Mutating a nanobody against the enamine deaminase RidA

The nanobody in this tutorial covers a patch of RidA, an enamine deaminase from Pseudomonadota, where a surface loop runs into a helix. The loop presents valine, cysteine, proline and glycine, and acidic side chains lie around them, both in the loop and on nearby helices. All structures and effects described here are predictions from a structural model, plausible but untested by experiment.

The target sequence is: MNTKIDPGWAHFAKYTFSPGIERDGWLYISGMTASGEDGAIVCPGDIGGQTDYILARMGEILKAAGCGYEDVVNTRDYVTTTEGYRETGTIRKKYFKEPYPTATGVIVAGLLRPGALIEIDAVAKIPGK

The starting nanobody is: QLQLVESGGGLVQAGGSLRLSCTASGSTYSMGWFRQGPGKEREFVASIRVDNGHTYYVDSVKGRFTISRDNAKNTLYLQMNSLKSEDTAVYYCAAVTKKGRVLRLHWGKGTRVTVSS

This is the structural model for those sequences.
């Protein structure tokens, strides 16, 4: 059975998707953009700043599931530009340590949140499950 | 609470220049400018990341606007050259603060720029 992971984000009550789902010890983390408290993109124009925001919010989902960043096995980046994308690697080192998760990055025609330059989803394995 | 104080708006003829200023009351992760024209949504104009000085611009202002920051004074500038009537808007200073891992967006009250043809 799917178990909803609830980091306490009230605005997700309206959506038809969850911040995270656990099944059979696997944690599936929804794609996130750098949407701030008022719905506006934090760090507009700045893909590194947006990445920093997203990875910090990922930590809230991980914590709610009993995980850390070391339990993330895969990430996927969906970007609208490669401008500044190299910095996202530097930002990732603030959160992930060796051994790093697997990663896929793709350029897309657009993201649904206006002003978003990057969206990230992830999969983690919950320890002891 | 972070305070953002803007100045420098006004009336200017097309082709003219203005310089906007915004002073932050504390440390910021990034600072930038947004604008909202009549009947339009607020749109990104330019921003600067404080730690590395990298700047970002919307395409419509590249080559005409220059964002800069005086780090000692926590003051952000926007030099607007070759102004066009479509640049008419209320310009909002914005800043991002970082507390631990939490990034938070803050808004100034705005300064009006009117470009007459």
């Amino acid at each position: 059975m799917n178990t909803k992971i609830d980091p306490g984000w009230a605005h997700f009550a309206k959506y038809t998707f969850s911040p995270g789902i656990e099944r059979d010890g696997w944690l599936y983390i929804s794609g996130m953009t750098a949407s701030g408290e008022d719905g506006a993109i934090v760090c507009p124009g700045d893909i590194g700043g947006q990445t920093d925001y997203i990875l910090a919010r990922m930590g809230e989902i991980l914590k709610a599931a009993g995980c850390g960043y070391e339990d993330v096995v895969n990430t996927r980046d969906y970007v609208t530009t490669t401008e500044g994308y190299r910095e996202t690697g530097t930002i990732r080192k603030k959160y992930f340590k060796e051994p790093y998760p697997t990663a896929t990055g793709v350029i897309v025609a657009g993201l649904l949140r206006p002003g978003a330059l990057i969206e990230i989803d992830a999969v983690a394995k919950i320890p002891g499950k | 609470q972070l305070q953002l104080v803007e100045s420098g708006g006004g009336l200017v003829q097309a082709g003219g220049s203005l310089r906007l200023s915004c002073t932050a009351s504390g440390s910021t992760y990034s600072m930038g400018w947004f604008r909202q024209g009549p009947g339009k949504e607020r749109e990104f104009v330019a921003s600067i990341r404080v730690d590395n000085g990298h700047t970002y611009y919307v395409d419509s202002v590249k080559g005409r606007f220059t964002i800069s920051r005086d780090n000692a004074k926590n003051t952000l500038y926007l030099q607007m050259n070759s102004l066009k009537s479509e640049d008419t808007a209320v310009y909002y200073c914005a800043a991002v603060t970082k507390k631990g891992r939490v990034l938070r967006l803050h808004w100034g009250k705005g300064t009006r720029v009117t470009v007459s043809s």

Residues are numbered sequentially along each chain, not by an antibody convention. At the outset, the binder's Tyr29, Phe34, Phe44, Tyr56 and Val96 lie against the target loop from Val42 to Asp46. Binder Arg49 forms salt bridges with target Asp46 and Glu87, and binder Trp107 hydrogen-bonds to target Asp38. Each mutant is built from, and compared with, the parent sequence, meaning the best design so far. Mutations come in pairs, so an outcome belongs to the pair.

Mutant 1. With Y29R in CDR1 and K98Q in CDR3, computed binding goes down. In the parent, Tyr29 rests on the target's Cys43 and Gly49 and hydrogen-bonds to its Asp52, which also forms a salt bridge with binder Lys98. Glutamine would relieve a repulsion from target Lys94, but disturbing the bonds to Asp52 may cost more. The mutant cannot be placed reliably, so its contacts are unknown, and the parent sequence stays.

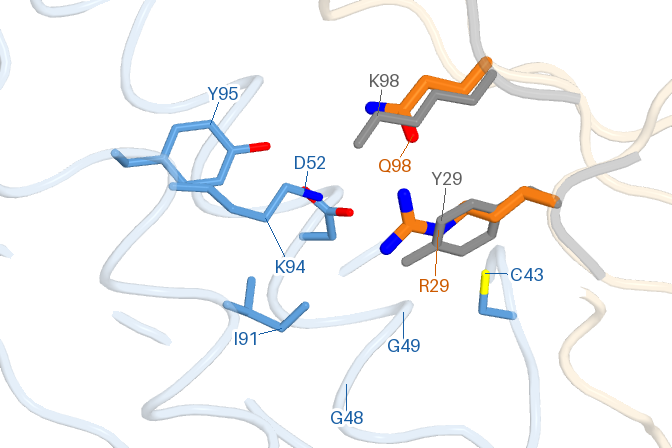
Y29R and K98Q are laid onto the parent's pose near target Cys43, Asp52 and Lys94, with old side chains in gray, new ones in orange and target residues in blue. The close-ups each come from a single predicted structure, whose polar contacts are dashed; the discussion ignores those that don't recur across predictions.

Mutant 2. S47F, just before CDR2, comes with H54K, inside it, and computed binding goes up sharply. Ser47 hydrogen-bonds to the backbone of target Pro44, whereas Phe47 packs against that proline. Aromatic rings suit proline, and burying this nonpolar surface plausibly outweighs the lost hydrogen bond. His54 has no lasting contact, and Lys54 only grazes target Glu87, though its charge may suit the acidic surroundings. Both mutations enter the parent sequence.

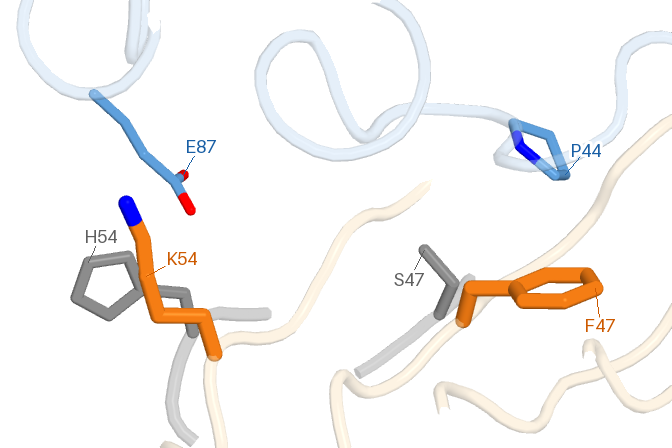
S47F and H54K are shown with target Pro44 and Glu87.

Mutant 3. The CDR3 mutations G100D and L103K make computed binding go up. Position 100 has no stable contact before or after. Leu103 lies against target Asp52 and Tyr53, while Lys103 lies against target Cys43 and forms a salt bridge with Asp52, which may compensate for the like charge of target Lys94 nearby. Elsewhere, binder Val102 settles on target Tyr53 and Arg57. Binder Tyr29 leaves target Gly49 and takes over from binder Tyr56 in hydrogen-bonding to target Asp46. This mutant becomes the parent sequence.

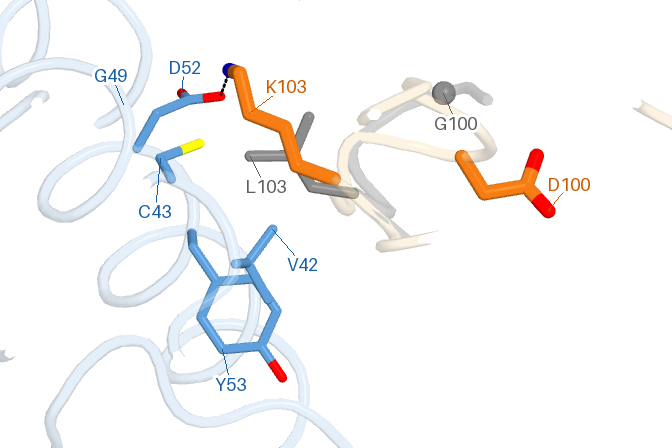
L103K and G100D are shown with target Cys43, Asp52 and Tyr53.

Mutant 4. Computed binding goes down steeply with R49Y in CDR2 and L105F in CDR3. Tyrosine cannot replace the salt bridges from Arg49 to target Asp46 and Glu87, a likely source of the loss. Leu105 only brushes target Ala40, Ile41 and Val42, and with no dependable pose for the mutant, it is unclear whether phenylalanine fits there. Neither mutation is kept.

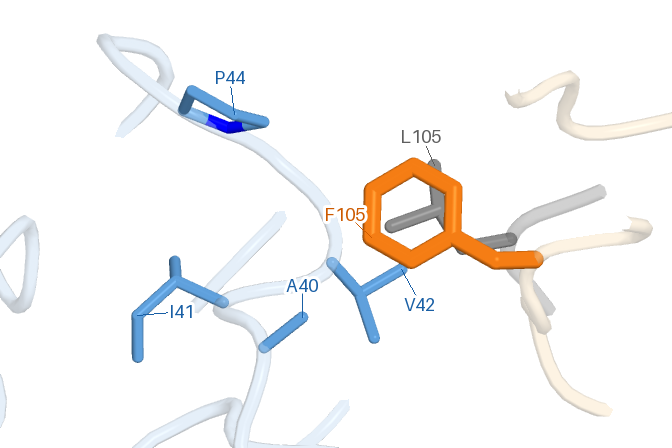
L105F is shown beside target Ala40, Ile41, Val42 and Pro44.

Mutant 5. Y56V, just after CDR2, is paired with L105A, and computed binding goes far down. The parent's Tyr56 covers target Gly45 and Asp46, and its Leu105 lightly meets an earlier stretch of the same loop. Shortening both side chains may leave too little of the loop covered, although the model finds no convincing arrangement in which to check this. The parent sequence is unchanged.

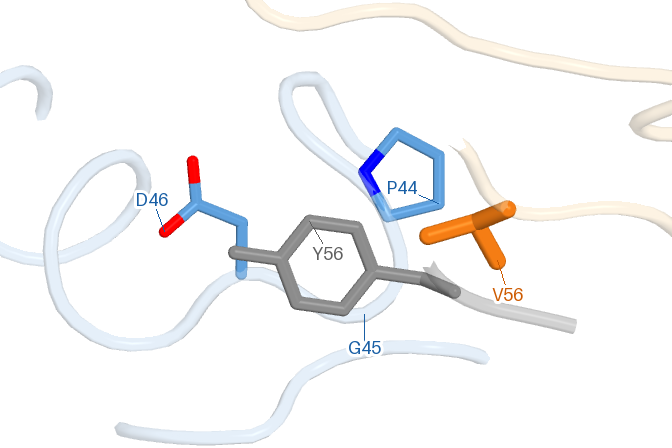
Y56V is shown with target Pro44, Gly45 and Asp46.

Mutant 6. When Y56T is combined with R101K in CDR3, computed binding goes up. Thr56 still touches target Gly45 but gives up Asp46, and Lys101 loses the contact that Arg101 makes with target Tyr95. Binder Lys98 also parts from both Asp52 and Lys94 of the target. The gains lie elsewhere: the binder's Tyr29 packs against target Asp46, its Lys54 forms a salt bridge with target Glu83, and its Val102 reaches target Ala56. The benefit may therefore come from a small resettling of the interface. Position 56 evidently can do without a ring, so losing it is unlikely to be the whole explanation for mutant 5. Both mutations are carried forward.

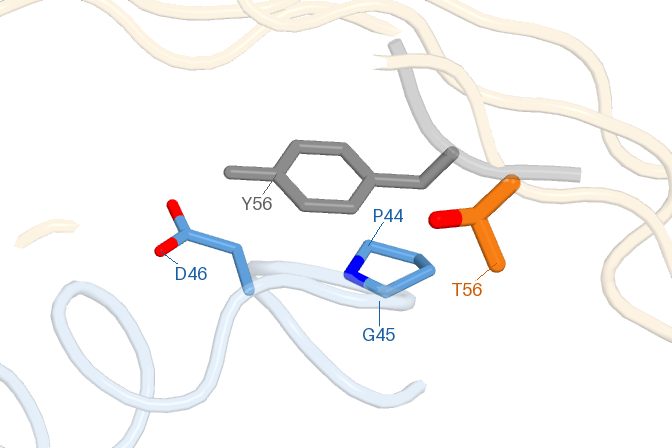
Y56T is shown with target Pro44, Gly45 and Asp46.

Mutant 7. K101R and K103I send computed binding down by a wide margin. The restored Arg101 rests on target Tyr69 and Tyr95 and hydrogen-bonds to the backbone of target Lys94. Ile103 touches target Asp52, Tyr53 and Ala56 but cannot form a salt bridge. The nanobody shifts, separating its Tyr29 from target Asp46 and its Phe34 from target Pro44. The new contacts apparently do not repay the lost charge pair and the looser hold on the loop, and the parent sequence stands.

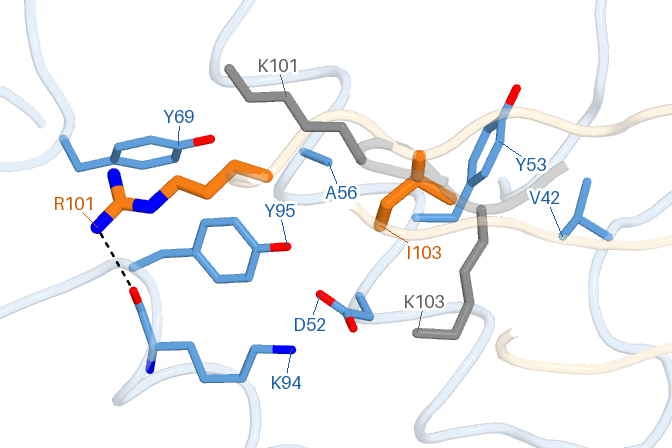
K103I and K101R are shown with target Asp52, Tyr53, Ala56, Tyr69, Lys94 and Tyr95.

Mutant 8. With R49K and the CDR3 mutation V96W, computed binding goes down heavily. Lysine keeps the charge of Arg49, but it is shorter and lacks the broad guanidinium group that may be needed to span target Asp46 and Glu87. Val96 already sits against target Cys43, where tryptophan could be too bulky. No trustworthy pose emerges to separate these explanations, and both mutations are dropped.

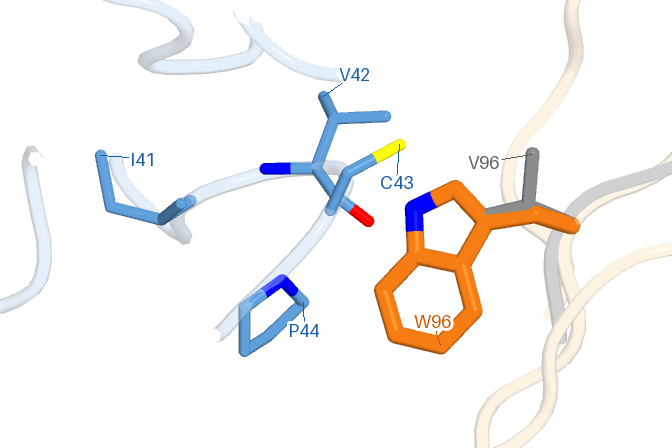
V96W is laid onto the parent's pose beside target Ile41, Val42, Cys43 and Pro44.

Mutant 9. The reversion F47S, together with K103Y, takes computed binding a long way down. The binder loses both the ring on target Pro44 and the salt bridge to target Asp52, and it docks differently. Ser47 now skims target Lys63, while Tyr103 lies on the target's Thr3 and Ile5, pairs backbone to backbone with its Lys4 and Asp6, and hydrogen-bonds to its Lys129. These contacts probably reflect a nanobody displaced from its site. The parent sequence is retained.

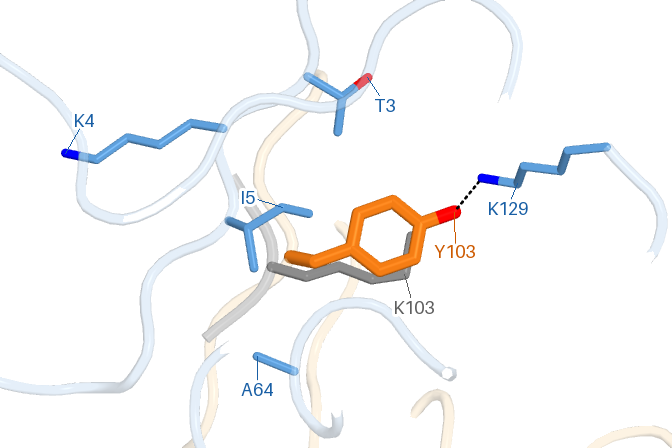
K103Y is shown near target Thr3, Lys4, Ile5 and Lys129, with the parent laid onto the mutant's pose.

Mutant 10. Computed binding goes down with Y29R and V102D. Arg29 trades the tyrosine's packing and hydrogen bond for salt bridges to target Asp46 and Glu87. Asp102 loses the valine's hold on target Tyr53, Ala56 and Arg57. Binder Arg42 pairs with target Asp38, and binder Asp100 pairs with target Lys94 while nearing the like charge of target Asp52. Meanwhile, the binder's Phe34 and Lys103 come off target Pro44 and Cys43, respectively. Exposed salt bridges compete with water and may be worth less than the packing given up. The mutant is set aside.

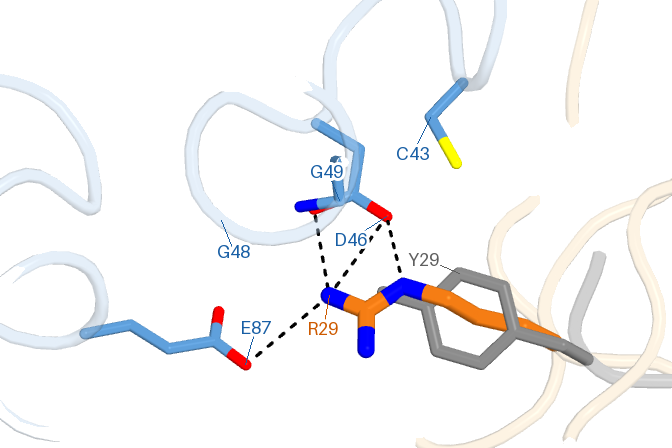
Y29R is shown with target Cys43, Asp46 and Glu87.

Mutant 11. R49Y is joined by K103Q, and computed binding goes down sharply. Neutral side chains replace the ones that pair with target Asp46, Glu87 and Asp52. Both could still form hydrogen bonds, but the mutant finds no well-defined pose, suggesting that polarity alone is insufficient at one or both positions. The parent sequence stays.

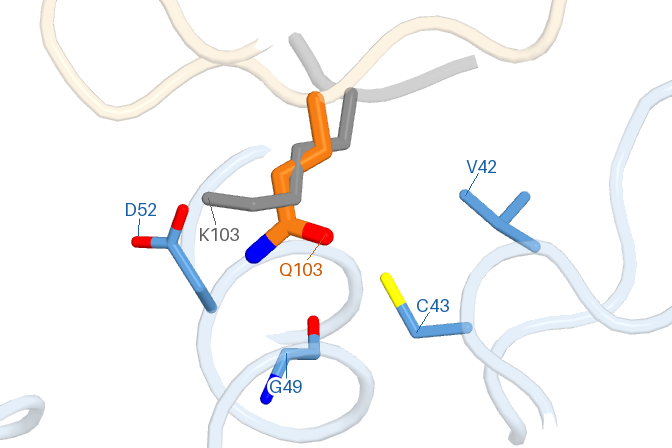
K103Q is laid onto the parent's pose near target Cys43, Gly49 and Asp52.

Mutant 12. R49A with L105Y drives computed binding far down. Alanine has neither the reach nor the charge to engage target Asp46 and Glu87. In the current parent, Leu105 packs against target Ala40 and Val42, where tyrosine might crowd the loop. The mutant's placement is uncertain, but the result fits the earlier losses seen when Arg49 is replaced. Neither mutation is adopted.

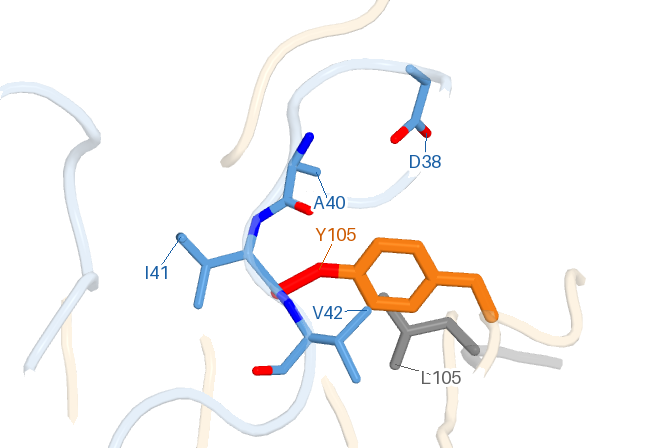
L105Y is shown with target Asp38, Ala40, Ile41 and Val42.

Mutant 13. For V96I and K103D, computed binding goes down greatly. Isoleucine adds only a little bulk where Val96 meets target Cys43. Aspartate at 103, however, would turn an attraction to target Asp52 into a repulsion. The charge reversal seems the likelier cause, though there is no reliable pose to confirm it. The parent sequence is kept.

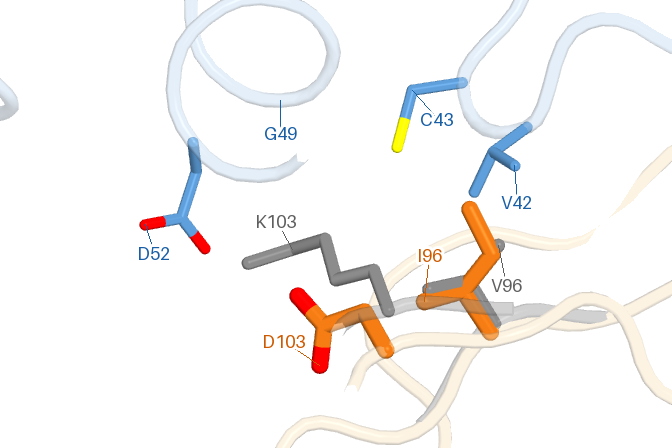
K103D and V96I are laid onto the parent's pose near target Val42, Cys43 and Asp52.

Mutant 14. K54Y accompanies the reversion K103L, and computed binding goes down steeply. The mutations remove the salt bridges to target Glu83 and Asp52, respectively, and the model no longer settles on a pose. Early parents dock with Leu103 and without Lys54, so these lysines may matter more now that binder Lys98 has left target Asp52. Tyrosine may also fit poorly at 54. The mutant is discarded.

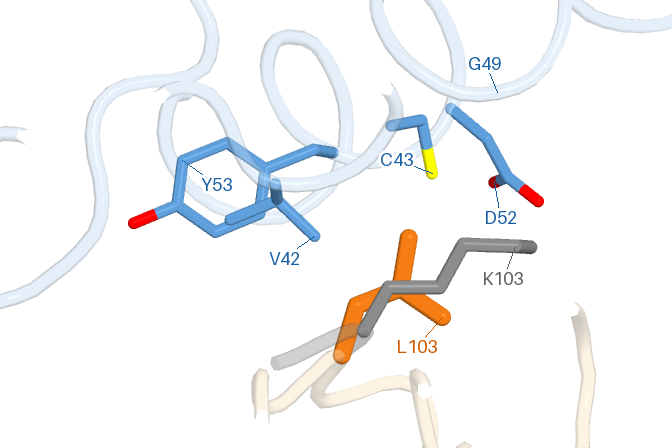
K103L is shown with target Cys43, Asp52 and Tyr53.

Mutant 15. Y29N and the CDR3 mutation R104L leave computed binding about level. Tyr29 contacts target Cys43 and Asp46, whereas Asn29 has no steady partner. Arg104 scarcely reaches target Val42, while Leu104 rests on target Asp6 in a different docking arrangement. The contacts do not explain the tie, which says little about what the original pose tolerates. The parent sequence remains.

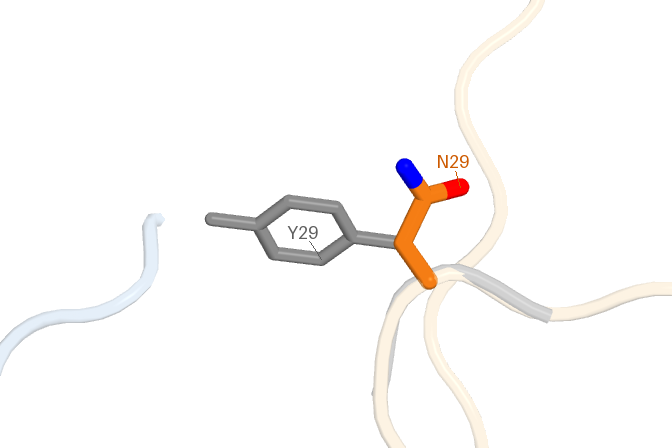
Y29N is shown with the parent laid onto the mutant's pose and no target residue near enough to draw.

The best design overall is mutant 6, whose computed binding is far above that of the starting nanobody. It carries S47F, H54K, Y56T, G100D, R101K and L103K, and its interface is predicted with confidence.

Its sequence is: QLQLVESGGGLVQAGGSLRLSCTASGSTYSMGWFRQGPGKEREFVAFIRVDNGKTTYVDSVKGRFTISRDNAKNTLYLQMNSLKSEDTAVYYCAAVTKKDKVKRLHWGKGTRVTVSS

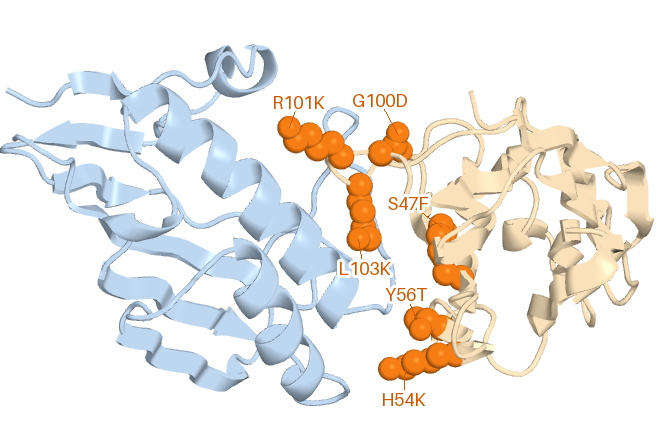
The final complex is shown with the target in pale blue, the binder in pale orange and the side chains that differ from the start as orange spheres.

On this face of RidA, the predictions favor a binder that covers the loop with aromatic and aliphatic side chains. The binder's Phe34, Phe44 and Phe47 gather around target Pro44, its Tyr29 and Val96 cover target Cys43, and its Leu105 and Trp107 meet target Ala40. Tyr29 and Trp107 add hydrogen bonds to target Asp46 and Asp38, respectively. A small threonine at binder position 56 suffices over target Gly45, and a nonpolar valine at 102 extends the interface onto the helix.

Around this core, the predictions favor positive side chains facing the target's acids: arginine at 49 for Asp46 and Glu87, lysine at 103 for Asp52, and lysine at 54 for Glu83. The case is strongest for Arg49 and Lys103, since every mutant that replaces either loses much computed binding, although always alongside a second mutation. The predictions argue against removing or reversing these charges, and against giving up packing on the loop and helix for extra contacts at the rim.